Researcher: How does a binder grip a surface where exposed backbone and hydrophobic side chains lie among charged loops? That is the problem posed by this site on a DUF4232 domain-containing protein from Streptomyces. The binder is a nanobody, and both chains are numbered sequentially.

The target sequence is MFRFEVYAHAPNDHVVIKAVNTSSTRSCLVYNHPLIRFGGAKDPLPLLKGSNVMGGDVETVRPKGAVWASIPTATAAQKGSGKKTYATVEFSGSDLNGAPKGPPQRVDFRNAPVAVGASQVTYWQSTLNRAESYTKPKG

The starting nanobody is QVQLVESGGGLVQPGGSLRLSCAASRSLSDFSLVGWYRQAPGKERESVASHLSSGRINYADSVKGRFTISRDNAKNTVYLQMNSLKPEDTAVYYCTTADRRTDFLSWGQGTQVTVSS

Modeller: All the structures and binding effects here are computed, and none is measured. At the start, the nanobody's CDR3 loop forms backbone hydrogen bonds with target Ser27 and Leu29. CDR1 meets target Leu29 and Tyr31, CDR2 reaches toward Asp57 and Ser94, and the framework contacts Thr60 and Arg62.

Researcher: What comes of glutamine in place of Arg101 and tyrosine in place of Phe104, both in CDR3?

Modeller: Predicted affinity is higher. Arg101 only grazes target Lys101, whereas the glutamine makes a backbone hydrogen bond to it. Tyr104 keeps phenylalanine's contacts with target Arg26 and Cys28 and adds a hydrogen bond to the backbone of Met1. Either replacement could be responsible, and both enter the current lead.

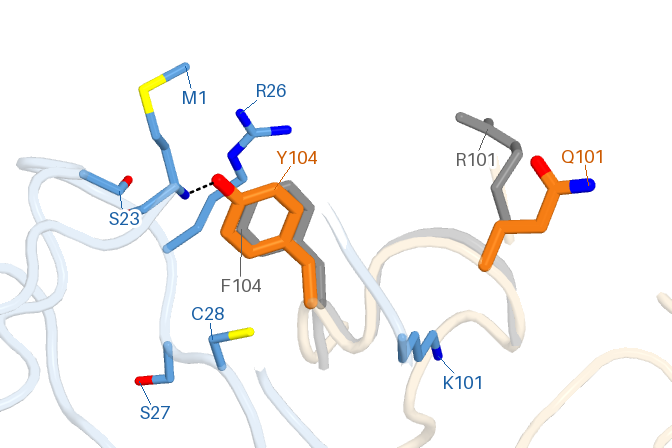
Tyrosine in place of Phe104 and glutamine in place of Arg101 are shown near target Met1, Arg26, Cys28 and Lys101, with old side chains gray, new ones orange and target residues blue. Each close-up shows one of several predicted models, with close polar atoms joined by dashes; the description keeps to bonds found in a majority of the models.

Researcher: And leucine in place of Asn58, in CDR2?

Modeller: This variant is predicted to bind more tightly. The asparagine has little contact with the target, while leucine settles against its Gly56 and Val58. A nonpolar side chain probably suits that valine better than an amide does. Leu58 is carried forward.

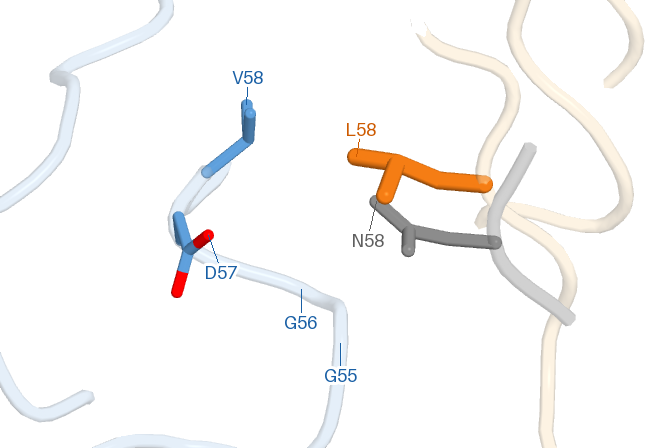
Leucine in place of Asn58 is shown with target Gly55 through Val58.

Researcher: What about lysine in place of Arg100, in CDR3?

Modeller: Predicted affinity is essentially unchanged. Both residues are positive and make a backbone hydrogen bond to target Lys101, so the exchange seems to alter little. The current lead keeps arginine.

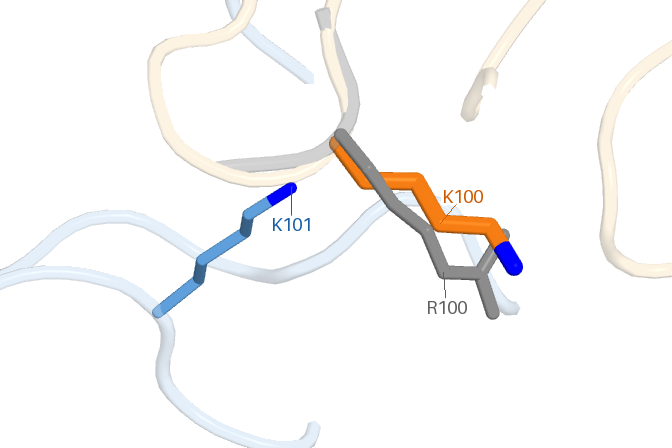
Lysine in place of Arg100 is shown beside target Lys101.

Researcher: Suppose we have methionine in place of Leu33, in CDR1, and glutamate in place of Asp103, in CDR3?

Modeller: The pair is computed to be favorable. Methionine rests on target Leu29, as leucine does. Glutamate preserves aspartate's backbone pairing with Leu29, hydrogen bond to Tyr31 and salt bridge to Lys101, and its longer chain also lies against Leu29 and Lys101. Their separate contributions are unknown, and both join the current lead.

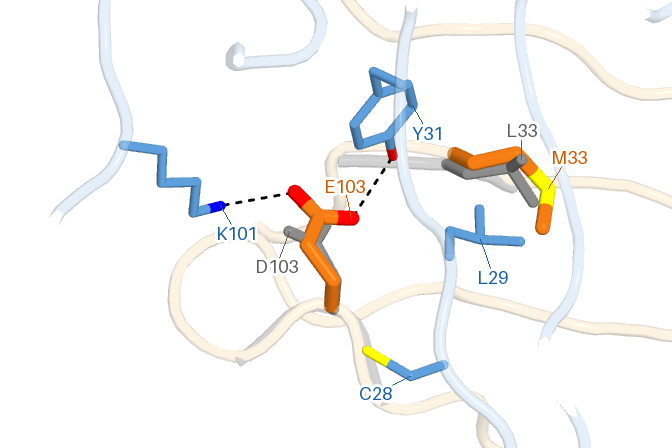
Glutamate in place of Asp103 and methionine in place of Leu33 are shown with target Leu29, Tyr31 and Lys101.

Researcher: How about leucine in place of Met33, threonine in place of Ile57 and arginine in place of Gln101?

Modeller: Together they are expected to hurt. Binder position 33 still touches target Leu29, and position 57 has no stable contact either way. Arg101 gives up the backbone hydrogen bond to target Lys101, and Tyr104 loses its bond to Met1. Those losses may explain the decline, and the current lead stands.

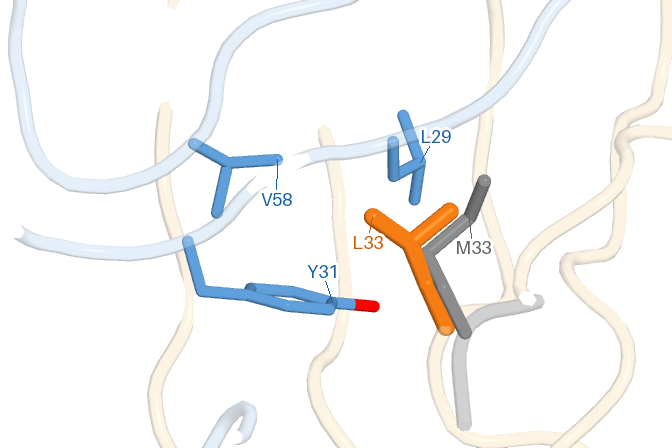
Leucine in place of Met33 is shown near target Leu29, Tyr31 and Val58.

Researcher: Within CDR3, what follows from glutamate in place of Gln101, asparagine in place of Tyr104 and threonine in place of Leu105?

Modeller: The variant is predicted to bind far more weakly, and its placement is too uncertain to read contacts from. In the current lead, Tyr104 covers target Ser23, Arg26 and Cys28, and Leu105 lies over Ser27 and Leu29. Smaller polar residues plausibly cannot supply that packing, so the lead is retained.

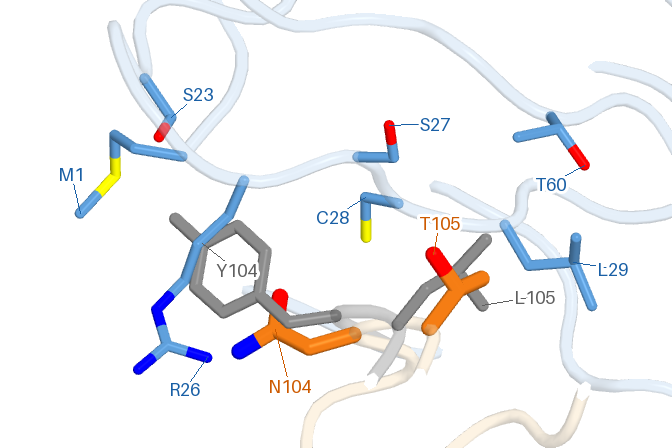
Asparagine in place of Tyr104 and threonine in place of Leu105 are shown with target Arg26, Ser27, Cys28 and Leu29.

Researcher: And tyrosine in place of Arg100, with tryptophan in place of Glu103?

Modeller: Predicted affinity is much lower, so neither is kept. Tryptophan touches more of the target, including Val30, Phe91 and Gly93, but forfeits the hydrogen bond to Tyr31 and the salt bridge to Lys101. Tyr100 also loses the backbone bond to that lysine. Extra surface apparently cannot make up for these polar interactions.

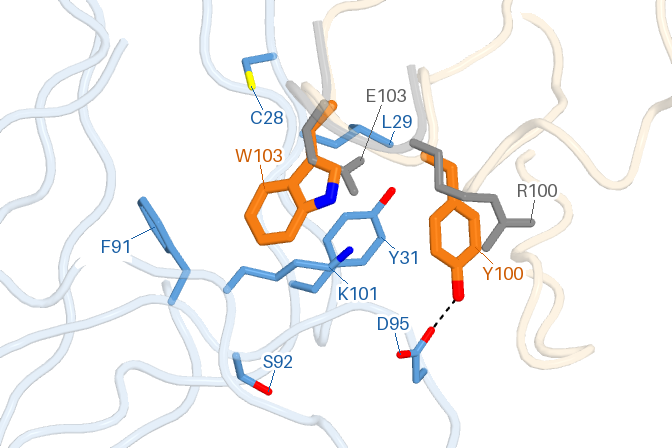
Tryptophan in place of Glu103 and tyrosine in place of Arg100 are shown with target Leu29, Tyr31, Phe91 and Lys101.

Researcher: What does tyrosine in place of Met33 do alone?

Modeller: It is computed to be unfavorable. The ring still meets target Leu29, but binder Tyr37, Leu58 and Asp61 lose their packing against target Thr60, Val58 and Met54, respectively. A bulky, rigid side chain may shift how the nanobody sits. Methionine stays.

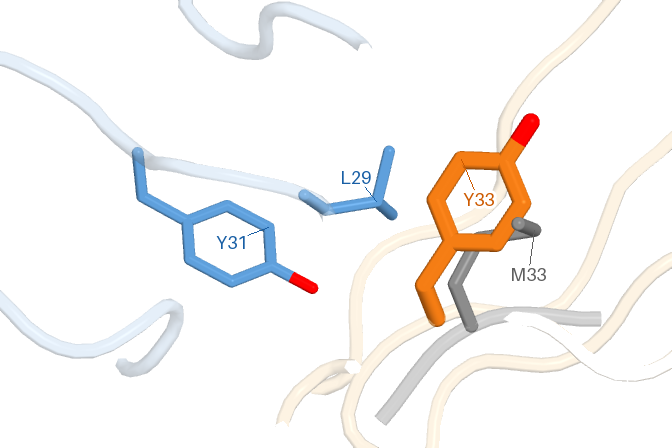
Tyrosine in place of Met33 is shown beside target Leu29 and Tyr31.

Researcher: How does the design fare with glycine in place of Leu58 and serine in place of Tyr104?

Modeller: It is predicted to bind much worse. Glycine has no side chain to lay against target Val58. Serine merely skims target Arg26, Ser27 and Cys28 and lacks tyrosine's bond to Met1. Two packing sites are depleted at once, so their costs cannot be separated. The current lead is unchanged.

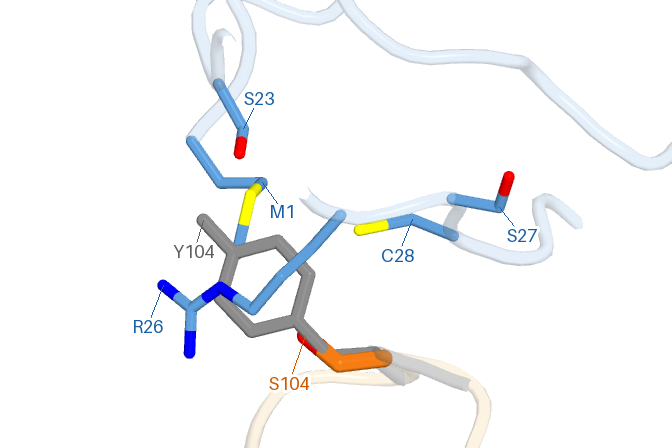
Serine in place of Tyr104 is shown with target Met1, Ser23, Arg26, Ser27 and Cys28.

Researcher: What about aspartate in place of both Gln101 and Glu103?

Modeller: Predicted affinity stays about level. Asp101 loses the backbone hydrogen bond to target Lys101, but Asp103 retains the salt bridge to it and the bonds to Leu29 and Tyr31. Either acid therefore seems workable at position 103, and the bond from position 101 looks dispensable here. The current lead remains.

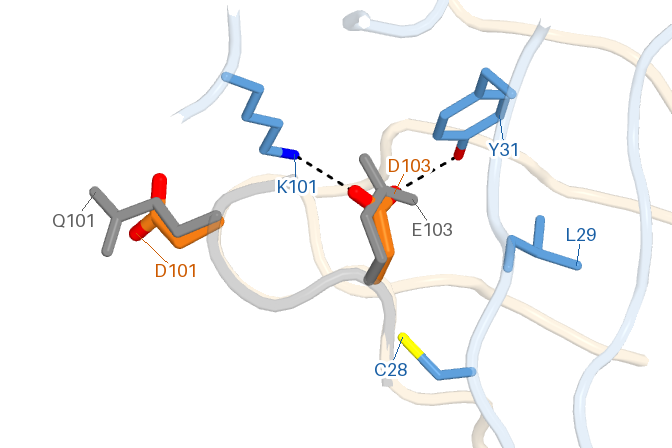
Aspartate in place of Glu103 and of Gln101 is shown near target Leu29, Tyr31 and Lys101.

Researcher: And phenylalanine in place of Met33, threonine in place of Ile57 and asparagine in place of Glu103?

Modeller: These are expected to hurt greatly, and no reliable binding arrangement emerges. Asparagine has no charge to pair with target Lys101, and phenylalanine puts a ring beside target Leu29, where tyrosine is also unfavorable. Both explanations are conjecture, and none of the replacements is adopted.

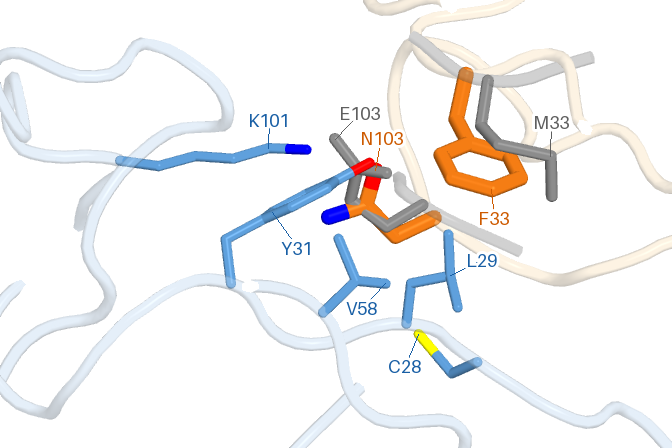
Asparagine in place of Glu103 and phenylalanine in place of Met33 are shown with target Leu29, Tyr31 and Lys101.

Researcher: In CDR1, what is the effect of leucine in place of Ser32?

Modeller: Predicted affinity is far lower, and the nanobody cannot be positioned with any certainty. Serine hydrogen-bonds to target Tyr31. Leucine lacks the hydroxyl and is much larger, so lost bonding, crowding or both could be responsible. Ser32 stays.

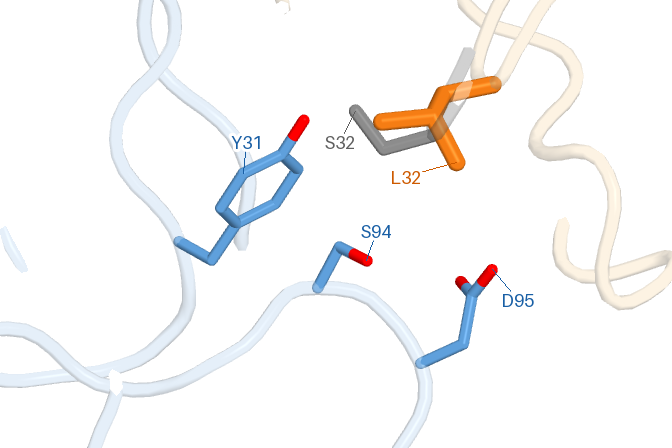
Leucine in place of Ser32 is shown near target Tyr31, Ser94 and Asp95.

Researcher: How about tyrosine in place of Ser53, in CDR2, with methionine in place of Leu105?

Modeller: The variant is predicted to bind more weakly. Tyr53 loses serine's hydrogen bond to target Ser94 and hardly engages that loop. Met105 keeps leucine's contacts and adds target Cys28 and Thr60, although some packing elsewhere disappears. The missing hydrogen bond is a plausible cause, and the current lead holds.

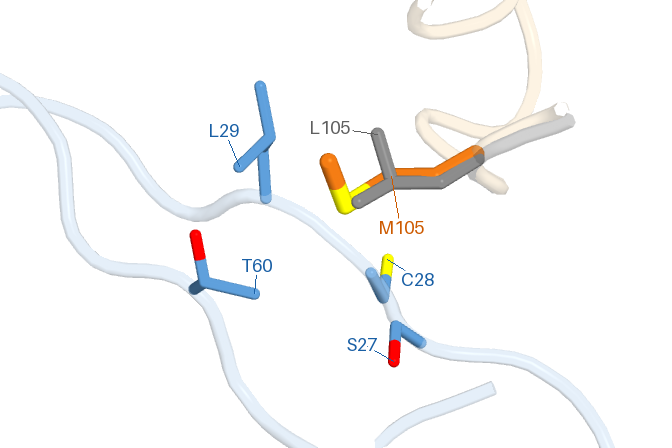
Methionine in place of Leu105 is shown with target Ser27, Cys28, Leu29 and Thr60.

Researcher: What happens with tryptophan in place of Met33, glutamine in place of Ser53 and arginine in place of Glu103?

Modeller: The combination is computed to be strongly unfavorable and is set aside. Trp33 still contacts target Leu29, but Gln53 loses the bond to Ser94. Arg103 finds the backbone of target Ser92 while giving up the Tyr31 hydrogen bond and the Lys101 salt bridge. Its positive charge beside that lysine probably adds to the cost.

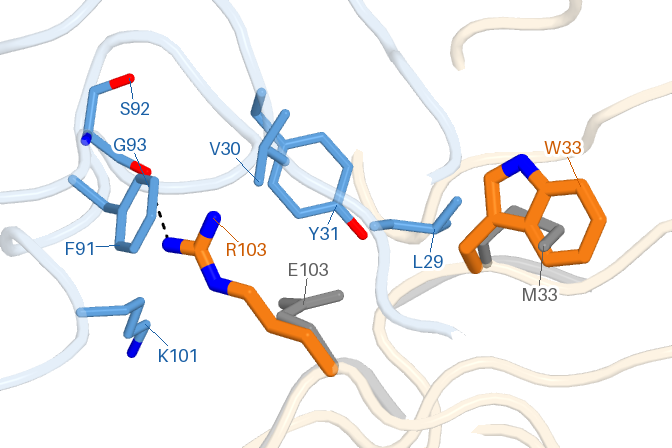
Arginine in place of Glu103 and tryptophan in place of Met33 are shown with target Leu29, Tyr31, Ser92 and Lys101.

Researcher: And glycine in place of Ser54, tyrosine in place of Arg56 and lysine in place of Arg100?

Modeller: This variant is predicted to bind better. In CDR2, Tyr56 trades arginine's salt bridge with target Asp57 for packing against Asp95 and Leu96, and binder Leu52 also gains contact with Leu96. Position 54 remains only loosely in touch, and lysine alone at position 100 makes little difference. Covering target Leu96 is thus a likely explanation, though tyrosine's effect is not isolated. All three enter the current lead.

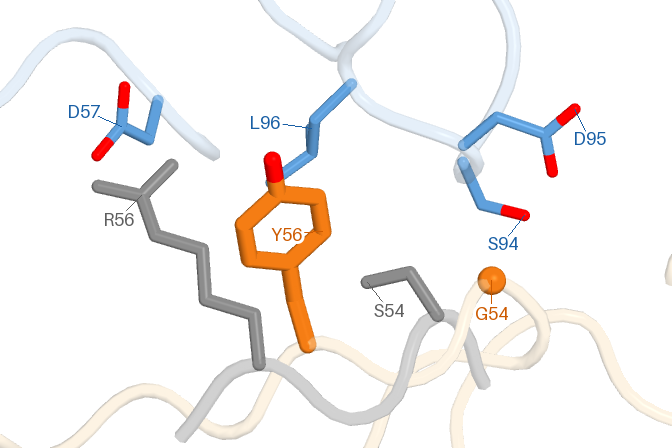
Tyrosine in place of Arg56 and glycine in place of Ser54 are shown with target Asp57, Ser94, Asp95 and Leu96.

Researcher: What about threonine in place of Ser32 and valine in place of Leu58?

Modeller: Predicted affinity is much lower. Threonine keeps the hydrogen bond to target Tyr31 and adds contact with Ser94, while the shorter valine scarcely reaches target Val58. Lost packing or crowding by threonine's methyl group may matter, but the contacts do not clearly explain so large a drop. Neither is kept.

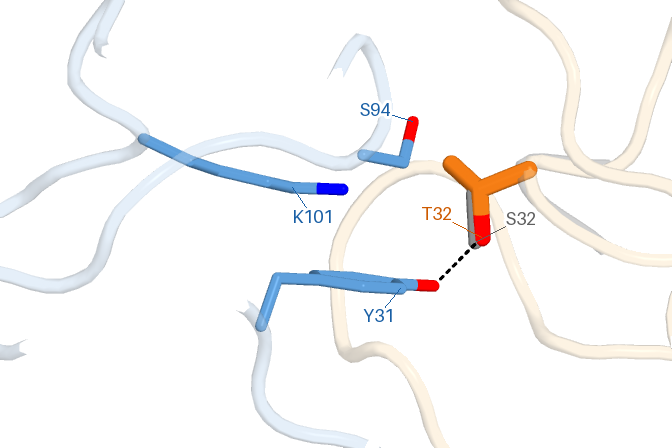
Threonine in place of Ser32 is shown with target Tyr31, Ser94 and Lys101.

Researcher: And glycine in place of Ser32, threonine in place of Gly54 and phenylalanine in place of Tyr56?

Modeller: The variant is predicted to bind far worse. Phe56 preserves the contacts with target Asp95 and Leu96, and Thr54 now rests against Asp95. However, Gly32 loses the hydrogen bond to target Tyr31, and binder Ser53 loses its bond to Ser94. These losses may outweigh the added packing, and the current lead stands.

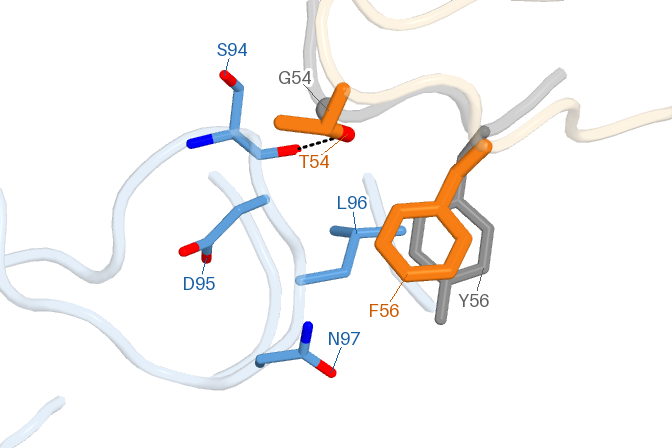
Phenylalanine in place of Tyr56 and threonine in place of Gly54 are shown with target Ser94, Asp95 and Leu96.

Researcher: Which design comes out best overall?

Modeller: It is the one carrying Met33, Gly54, Tyr56, Leu58, Lys100, Gln101, Glu103 and Tyr104. It is predicted to bind far more tightly than the starting nanobody, with a confidently modelled interface.

Its sequence is QVQLVESGGGLVQPGGSLRLSCAASRSLSDFSMVGWYRQAPGKERESVASHLSGGYILYADSVKGRFTISRDNAKNTVYLQMNSLKPEDTAVYYCTTADKQTEYLSWGQGTQVTVSS

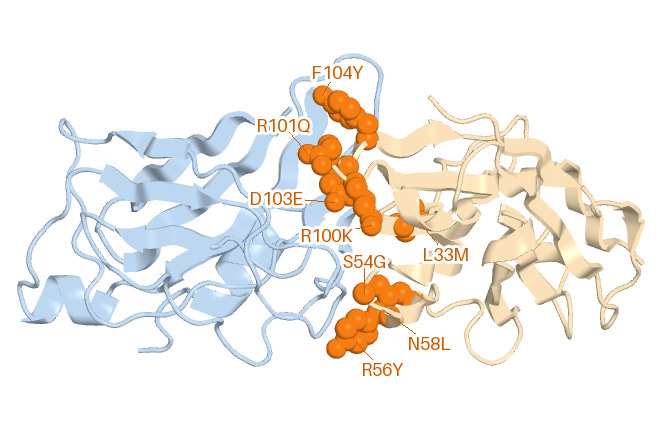
The whole final complex is shown with the target pale blue, the binder pale orange and side chains that differ from the start as orange spheres.

Researcher: So what does this target want from a binder?

Modeller: The predictions favor a CDR3 whose backbone pairs with target Ser27 and Leu29. They favor an acid at binder position 103 to engage target Tyr31 and Lys101, tyrosine at 104 over Arg26 and Cys28, and a hydrophobic residue such as leucine at 105. Position 100 accepts arginine or lysine.

Elsewhere, they favor small serines at binder positions 32 and 53, bonding to target Tyr31 and Ser94. Methionine at 33 suits target Leu29, an aromatic ring at 56 covers Leu96, and leucine at 58 reaches Val58. Framework Tyr37 and Glu44 maintain bonds to target Thr60 and Arg62.

The predictions argue against replacing either serine, putting a ring at 33, removing the negative charge at 103, or shortening the side chains at 58 and 104. Much of that evidence comes from combined replacements, so it is firmest for leucine at 58 and against leucine at 32 or tyrosine at 33.